# Reading an antibody interface with an AlpA family regulator

The target, an AlpA family phage regulatory protein from Paracoccaceae: MGENPTFLNTEQVLKIIGIDFNTLWRWRKAGTFPTPIRISRKTLRWREDEILAWMESHRVQEGAAR

The starting antibody Fv: VH: EVQLQQSGAELVRPGASVKLSCTASGFTIRNHYMHWVKQRPEQGLEWIGRISISRGKIRYAPKFQDKATITADTSSNTAYLQLSSLTSEDTAVYYCTRGMPVSVHTLEYWGQGTTLTVSS VL: DIQMTQTTSSLSASLGDRVTISCRASQDIFNYLNWYQQKPDGTVKLLIYYASRLQSGVPSRFSGSGSGTDYSLTISNLEQEDIATYFCQQSFFNHPTFGGGTKLEIK

Modelled complex:
Amino acid sequence: MGENPTFLNTEQVLKIIGIDFNTLWRWRKAGTFPTPIRISRKTLRWREDEILAWMESHRVQEGAAR
Amino acid sequence: EVQLQQSGAELVRPGASVKLSCTASGFTIRNHYMHWVKQRPEQGLEWIGRISISRGKIRYAPKFQDKATITADTSSNTAYLQLSSLTSEDTAVYYCTRGMPVSVHTLEYWGQGTTLTVSS
Amino acid sequence: DIQMTQTTSSLSASLGDRVTISCRASQDIFNYLNWYQQKPDGTVKLLIYYASRLQSGVPSRFSGSGSGTDYSLTISNLEQEDIATYFCQQSFFNHPTFGGGTKLEIK
Repeated sequence: MGENPTFLNTEQVLKIIGIDFNTLWRWRKAGTFPTPIRISRKTLRWREDEILAWMESHRVQEGAAR
Repeated sequence: EVQLQQSGAELVRPGASVKLSCTASGFTIRNHYMHWVKQRPEQGLEWIGRISISRGKIRYAPKFQDKATITADTSSNTAYLQLSSLTSEDTAVYYCTRGMPVSVHTLEYWGQGTTLTVSS
Repeated sequence: DIQMTQTTSSLSASLGDRVTISCRASQDIFNYLNWYQQKPDGTVKLLIYYASRLQSGVPSRFSGSGSGTDYSLTISNLEQEDIATYFCQQSFFNHPTFGGGTKLEIK
């Protein structure tokens, strides 16, 4: 049985990432941020695992090149 | 350029264990999800599991929970797949892949594959 | 388990043709549908993700479409290098699953 992913709403994403709504909107338009699922006209959900993985991919690497 | 270099073909006997390796270049595996996929002609492609080193999380497909062990070594930038209690059902090509950061189950880059043959 | 079905297992076409490969999910996967190309030598590449987004470096003659449970891959202006097996894959659930593949041959 495939497990359903854990979802976050917009406020939870803003809190986890530490940004404001306008910044999130710009990142979505640029295509550089995980794509949400639209549940209804005004309701968006993000996968938690994608938000966390996106953050990890931007981890600064100290002391080593690259 | 991102590359995933897998270890060479293996010929093993039933009941044995084998450990396949996948060495990454052009990125550090610590920052990404690494996945393993099994391919048999009659069964197609089957996802085995994934590892996130930075979060200390490993997930397996239920079918592989008692068959496969996924590990990684950041110092050598290498992911491993160990398969235990080998049977003829384990004869397959095994691929390592890197998950896409914006879609963790999208398999962005693939290694060349390692052929495992289990024969009595 | 989410079943991914590619009802066409083999397809023959001529150079320059436009071909469409279909994929159906057993339930809604919310456009989390990827397409992979496996060449005869075993080399695998990601072509399309999120149903319709073209991966970097993939020729624009490849395109994806669909939603809900029904998805397709279209290859326009078929070239010799497009001889391959094409797999769809759902990436929505935590246990991703693949279609059975569609082998494309050139006449």

The site spans the target's N-terminal loop, a loop and strand from G31 to I39, and R47 with the helix that follows it. Numbering is sequential along each chain. All structures and effects on binding described here come from computation, not experiment. Each mutant is built on and compared with the template, the best design so far.

## The heavy-chain loops and the target helix

Mutant 1 makes heavy V104→Y in CDR-H3. The starting design has no reliable pose, so the valine has no assignable contacts. The substitution is predicted to boost binding, and this mutant becomes the template. The tyrosine hydrogen-bonds to target D49 and lies against D49, E50 and A53. Its broad ring probably covers helix surface that valine cannot reach.

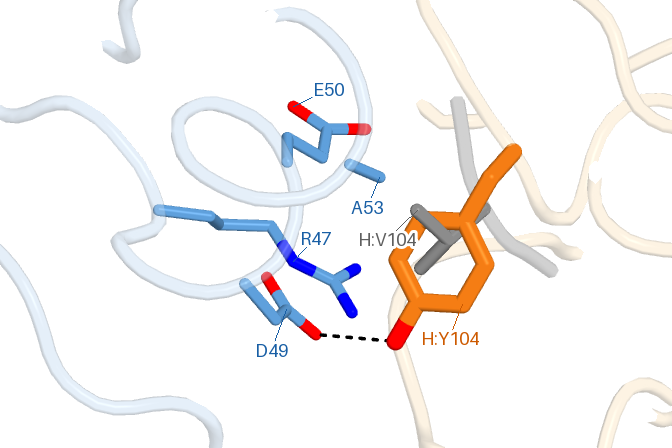
Heavy V104→Y beside target R47, D49, E50 and A53, with the old side chain gray, the new one orange and target residues blue. Dashes in these pictures mark polar contacts in a single prediction; only those that persist from model to model count as bonds in the text.

Next door, mutant 2 makes heavy H105→Y, where the histidine grazes target R47. This is predicted to diminish binding, and the template stands. No dependable pose remains; the larger ring may fit poorly among its present neighbors.

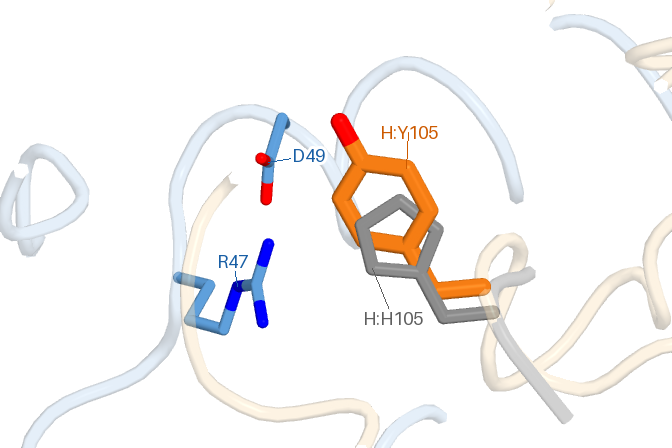
Heavy H105→Y near target R47 and D49.

Mutant 3, heavy Y33→P, replaces a CDR-H1 ring that rests on target A53. Binding is predicted to diminish, and the pose becomes uncertain. Proline removes the aromatic surface and constrains the backbone, either of which could be responsible.

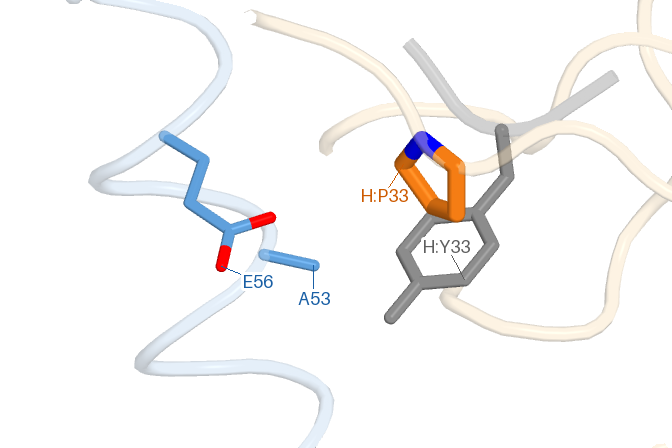
Heavy Y33→P near target A53 and E56.

## The light-chain loops and their heavy-chain partners

Mutant 4 combines heavy S54→T + heavy S103→T + light Y32→N + light Y50→F. Heavy S54 hydrogen-bonds to target E56, and heavy S103 brushes target E50. Light Y32 lies against target I37, R47 and E50, hydrogen-bonding to the last, while light Y50 touches target T35 and bonds to the P36 backbone. The set is predicted to diminish binding sharply and is dropped. It yields no credible pose, perhaps because several polar contacts are disturbed together.

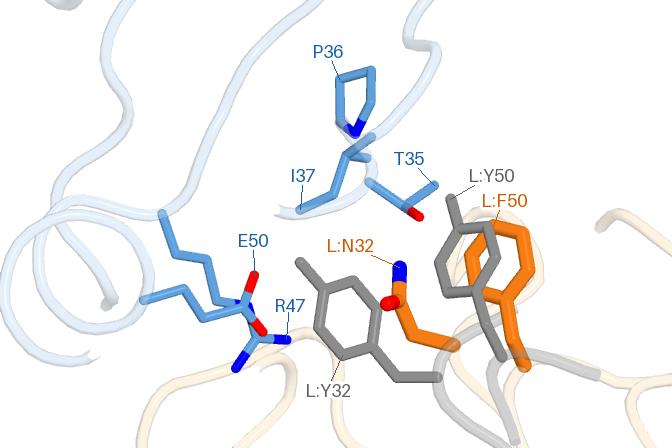
Light Y32→N and Y50→F with target T35, P36, I37, R47 and E50.

Mutant 5 is heavy S103→D + light Y32→S + light F93→P + light N94→R. Besides the positions just met, it alters light F93, which touches target G2, and light N94, which skims target E3, R47 and D49. Predicted binding diminishes greatly, and the model cannot settle on a placement. An aspartate near target E50 or an arginine near target R47 could be repelled, but neither is tested alone.

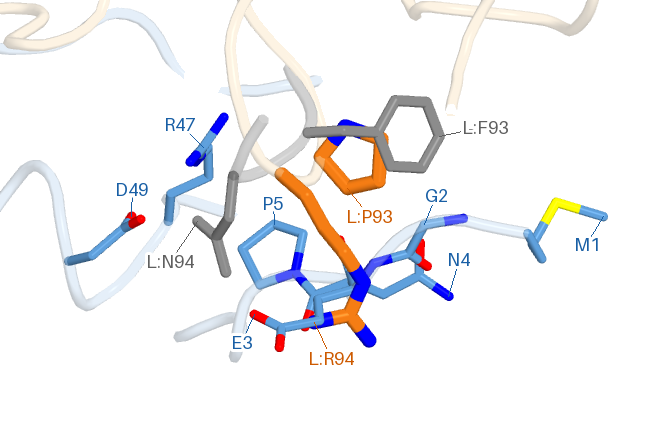
Light N94→R and F93→P, laid onto the template's pose, near target M1 to P5, R47 and D49.

## The helix and the edges of the site

Mutant 6 carries heavy R30→T + heavy N31→F + heavy Y104→V + light N94→S. Heavy R30 sits near the like-charged target R59, whose backbone hydrogen-bonds to heavy N31. Heavy Y104 covers the helix, and light N94 makes only glancing contacts. Together these substitutions are predicted to diminish binding, and the pose is again unresolved. Given mutant 1, the return to valine is a reasonable suspect.

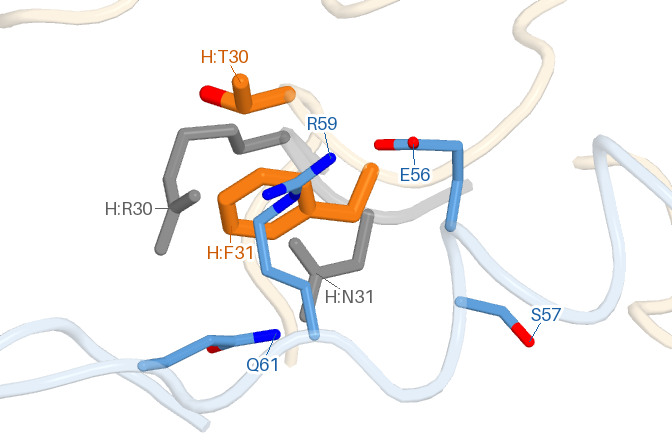
Heavy N31→F and R30→T near target E56, S57, R59 and Q61.

Mutant 7 makes light S91→T in CDR-L3, where the serine's backbone hydrogen-bonds to target R47. Predicted binding is essentially unchanged, so the template stays. Threonine keeps the bond, as one might expect of a main-chain contact, and heavy T28 now touches target Q61.

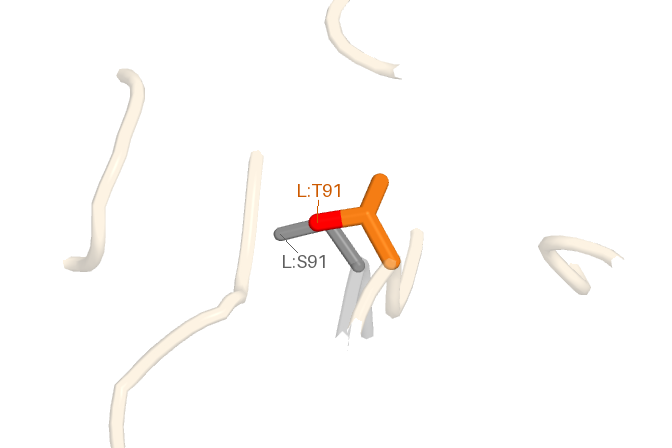
Light S91→T, with no target residue close enough to be drawn.

Mutant 8 is heavy R30→T + heavy N31→F + light N94→S + light P96→L. The first three positions start with the contacts described for mutant 6, and light P96 has no lasting contact with the target. The combination is predicted to leave binding about level and is not kept. Heavy T30 escapes the like-charge pairing, heavy F31 lies against target R59 and Q61, and light S94 hydrogen-bonds to target E3. New contacts need not add up to a net gain.

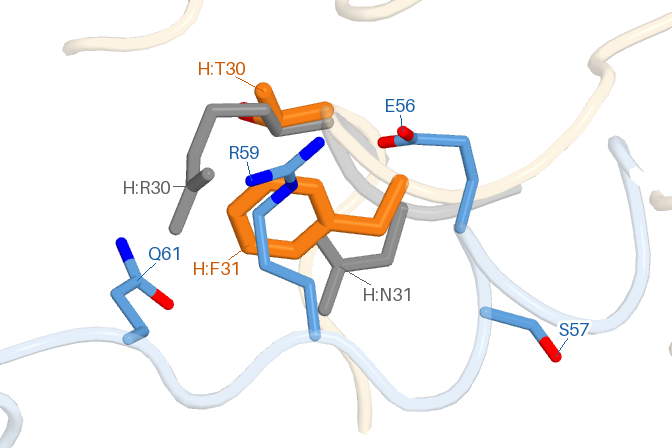
Heavy N31→F and R30→T beside target E56, S57, R59 and Q61.

In mutant 9, light Q27→S shortens a CDR-L1 residue that just reaches target M1. Little changes in predicted binding, and the template is retained. The serine has no persistent contact, suggesting that this touch contributes little.

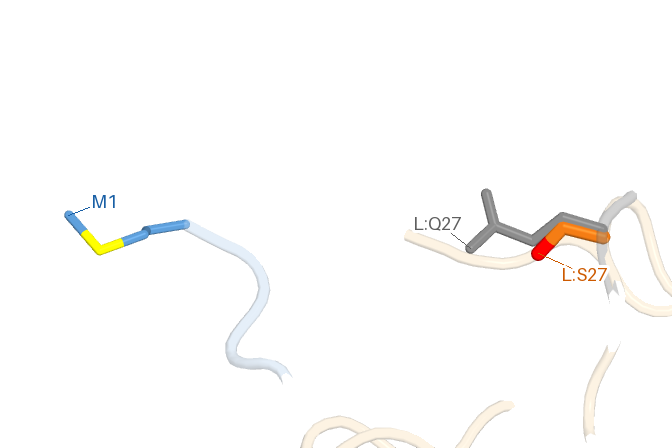
Light Q27→S near target M1.

## Around heavy 33 and light 32

Mutant 10 brings together heavy Y33→L + light Y32→E + light R53→K + light F93→V. Heavy Y33 rests on target A53, light Y32 on target I37, R47 and E50, and light F93 on target G2. Light R53 hydrogen-bonds to target T35. The set is predicted to diminish binding severely, leaving no trustworthy pose. Lost aromatic surface or a new acid near target E50 may contribute, though the effects cannot be separated.

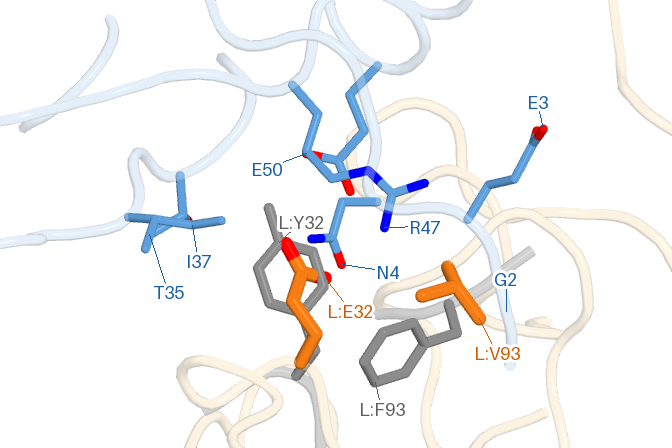
Light Y32→E and F93→V with target G2, E3, T35, I37, R47 and E50.

Mutant 11 is heavy Y33→F + heavy V102→T + heavy H105→Y + light Y32→S. Heavy V102 lies against target T32 and F33. As before, heavy Y33 meets target A53, heavy H105 grazes target R47, and light Y32 spans target I37, R47 and E50. This combination is predicted to boost binding and becomes the template.

The pose shifts. Heavy F33 covers target D49 and A53, heavy T102 pairs backbone to backbone with target T35, and heavy Y105 lies against target R47 while hydrogen-bonding to target D49. Light S32 only brushes target I37. Heavy R50 gains a salt bridge to target D49, while heavy N31 and S54 lose their hydrogen bonds.

No single substitution can take the credit. Heavy H105→Y was unfavorable alone, so its value appears to depend on its surroundings. Light Y32, replaced in several weaker mutants, is dispensable in this setting.

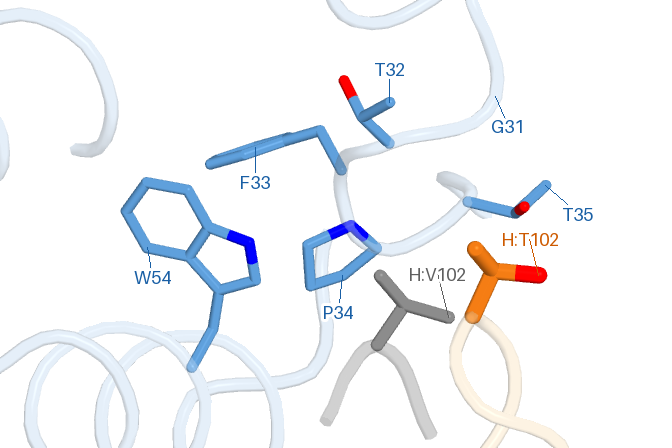
Heavy V102→T beside target G31 to T35 and W54.

## The target strand and the neighboring loops

Mutant 12 makes light Y50→V in CDR-L2, where the tyrosine now hydrogen-bonds to the backbone of target R38. Binding is predicted to diminish steeply, and the mutant, which has no reliable pose, is set aside. Valine cannot make that bond, but its branched, nonpolar shape may also suit this spot poorly.

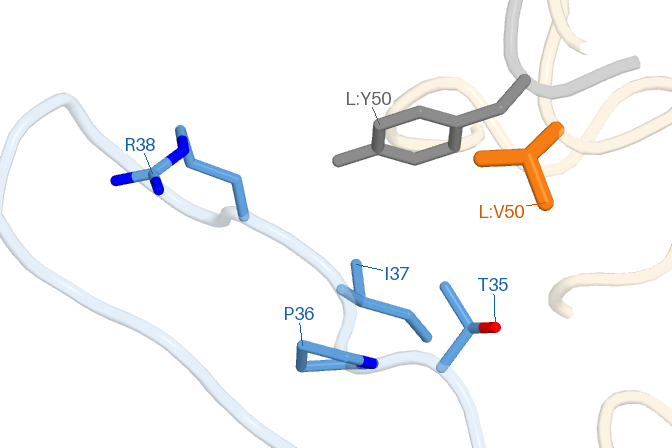
Light Y50→V near target T35, P36, I37 and R38.

Mutant 13 makes light P96→L alone, at a CDR-L3 position with no stable target contact. It is predicted to boost binding greatly and becomes the template. The leucine makes no lasting contact either, but light F93 now lies against target E3. Heavy R59 also forms a salt bridge with target D49, despite approaching the like-charged target R47. The effect is presumably indirect, perhaps through loop shape or packing between the heavy and light chains. The same substitution brought no net gain in mutant 8, with different partners and an earlier template.

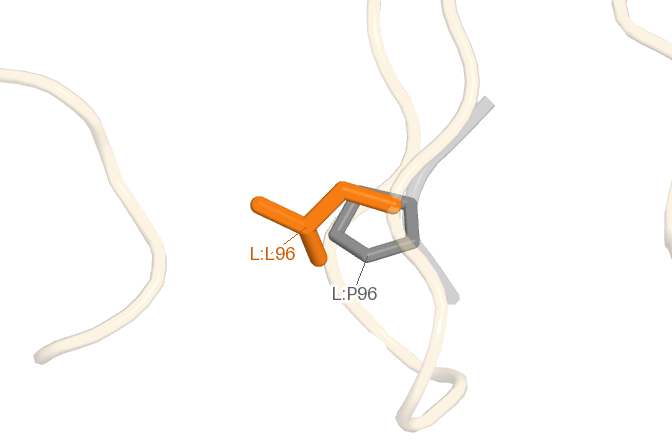
Light P96→L, with no target residue near enough to be shown.

Mutant 14, heavy Y104→F, removes the hydroxyl from a residue that covers target E50 and A53 and bonds to E50 through its own backbone. Predicted binding holds steady, and the template stays. Phenylalanine preserves these contacts, and heavy R30 gains a salt bridge to target E56. In this pose the ring seems to matter more than the hydroxyl.

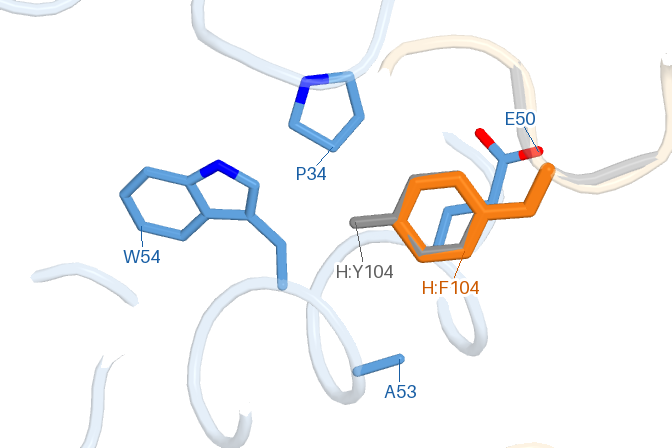
Heavy Y104→F with target P34, E50, A53 and W54.

Mutant 15 makes light Y50→D, at the tyrosine bonded to the target R38 backbone. The predicted effect on binding is negligible, so tyrosine stays. Aspartate makes no steady contact, heavy Y105 loses its packing against target D49, and heavy R30 pairs with target E56. The R38 bond thus appears dispensable here. The contacts do not explain the contrast with valine, which was tried on a different template.

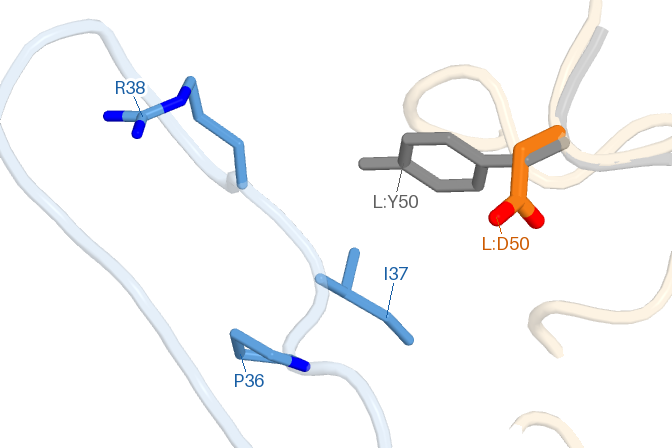
Light Y50→D near target P36, I37 and R38.

Mutant 16, light F30→Y, adds a hydroxyl to a CDR-L1 ring resting on target I39. Binding is predicted to stay much the same, and the substitution is not kept. Tyrosine makes the same contact, so either ring seems to serve.

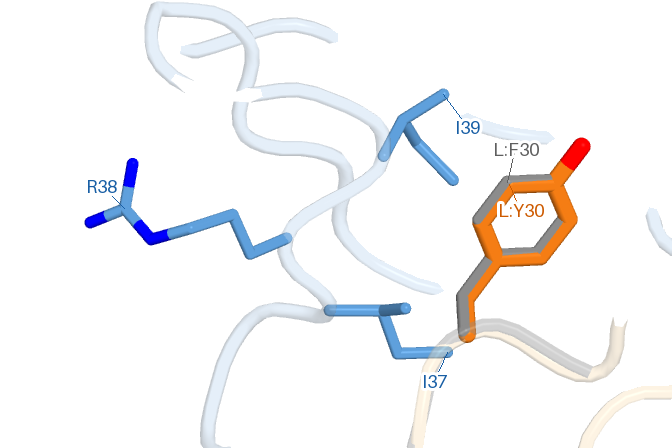
Light F30→Y beside target I37, R38 and I39.

## What the target asks of a binder

The best design is mutant 13, carrying heavy Y33→F + V102→T + V104→Y + H105→Y and light Y32→S + P96→L. Its interface is modelled with confidence, and it is predicted to bind far better than the start.

Its sequence: VH: EVQLQQSGAELVRPGASVKLSCTASGFTIRNHFMHWVKQRPEQGLEWIGRISISRGKIRYAPKFQDKATITADTSSNTAYLQLSSLTSEDTAVYYCTRGMPTSYYTLEYWGQGTTLTVSS VL: DIQMTQTTSSLSASLGDRVTISCRASQDIFNSLNWYQQKPDGTVKLLIYYASRLQSGVPSRFSGSGSGTDYSLTISNLEQEDIATYFCQQSFFNHLTFGGGTKLEIK

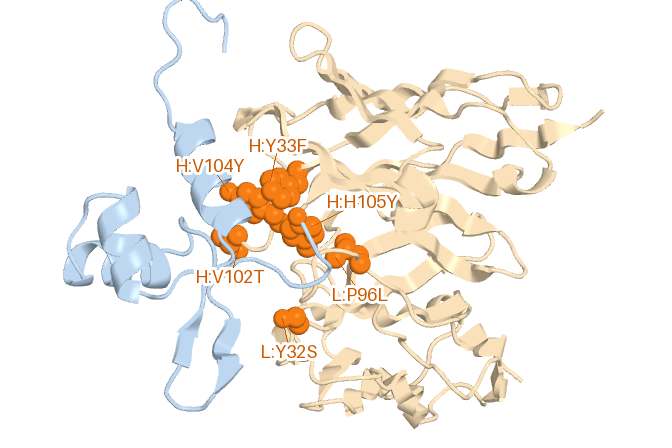
The final complex, target pale blue and binder pale orange, with side chains that differ from the start as orange spheres.

The predictions favor aromatic cover on the target helix: heavy F33 over D49 and A53, and tyrosine or phenylalanine at heavy 104 over E50 and A53. Acidic target D49 is a polar hub, met by salt bridges from heavy R50 and R59 and a hydrogen bond from heavy Y105. That tyrosine is favored only as introduced together with heavy F33, heavy T102 and light S32.

The target's hydrophobic patch takes rings too, with light F92 on F7, I37 and I39, and either phenylalanine or tyrosine at light 30 on I39. Polar light N94 bonds to the target's N-terminal backbone and R47, while heavy T102 pairs with the target T35 backbone. Behind these contacts, the predictions strongly favor leucine over proline at light 96 in the shifted pose.

They disfavor proline at heavy 33, valine at heavy 104 or light 50, and heavy H105→Y made alone. Several of these preferences may depend on context, so each is worth rechecking whenever the pose moves.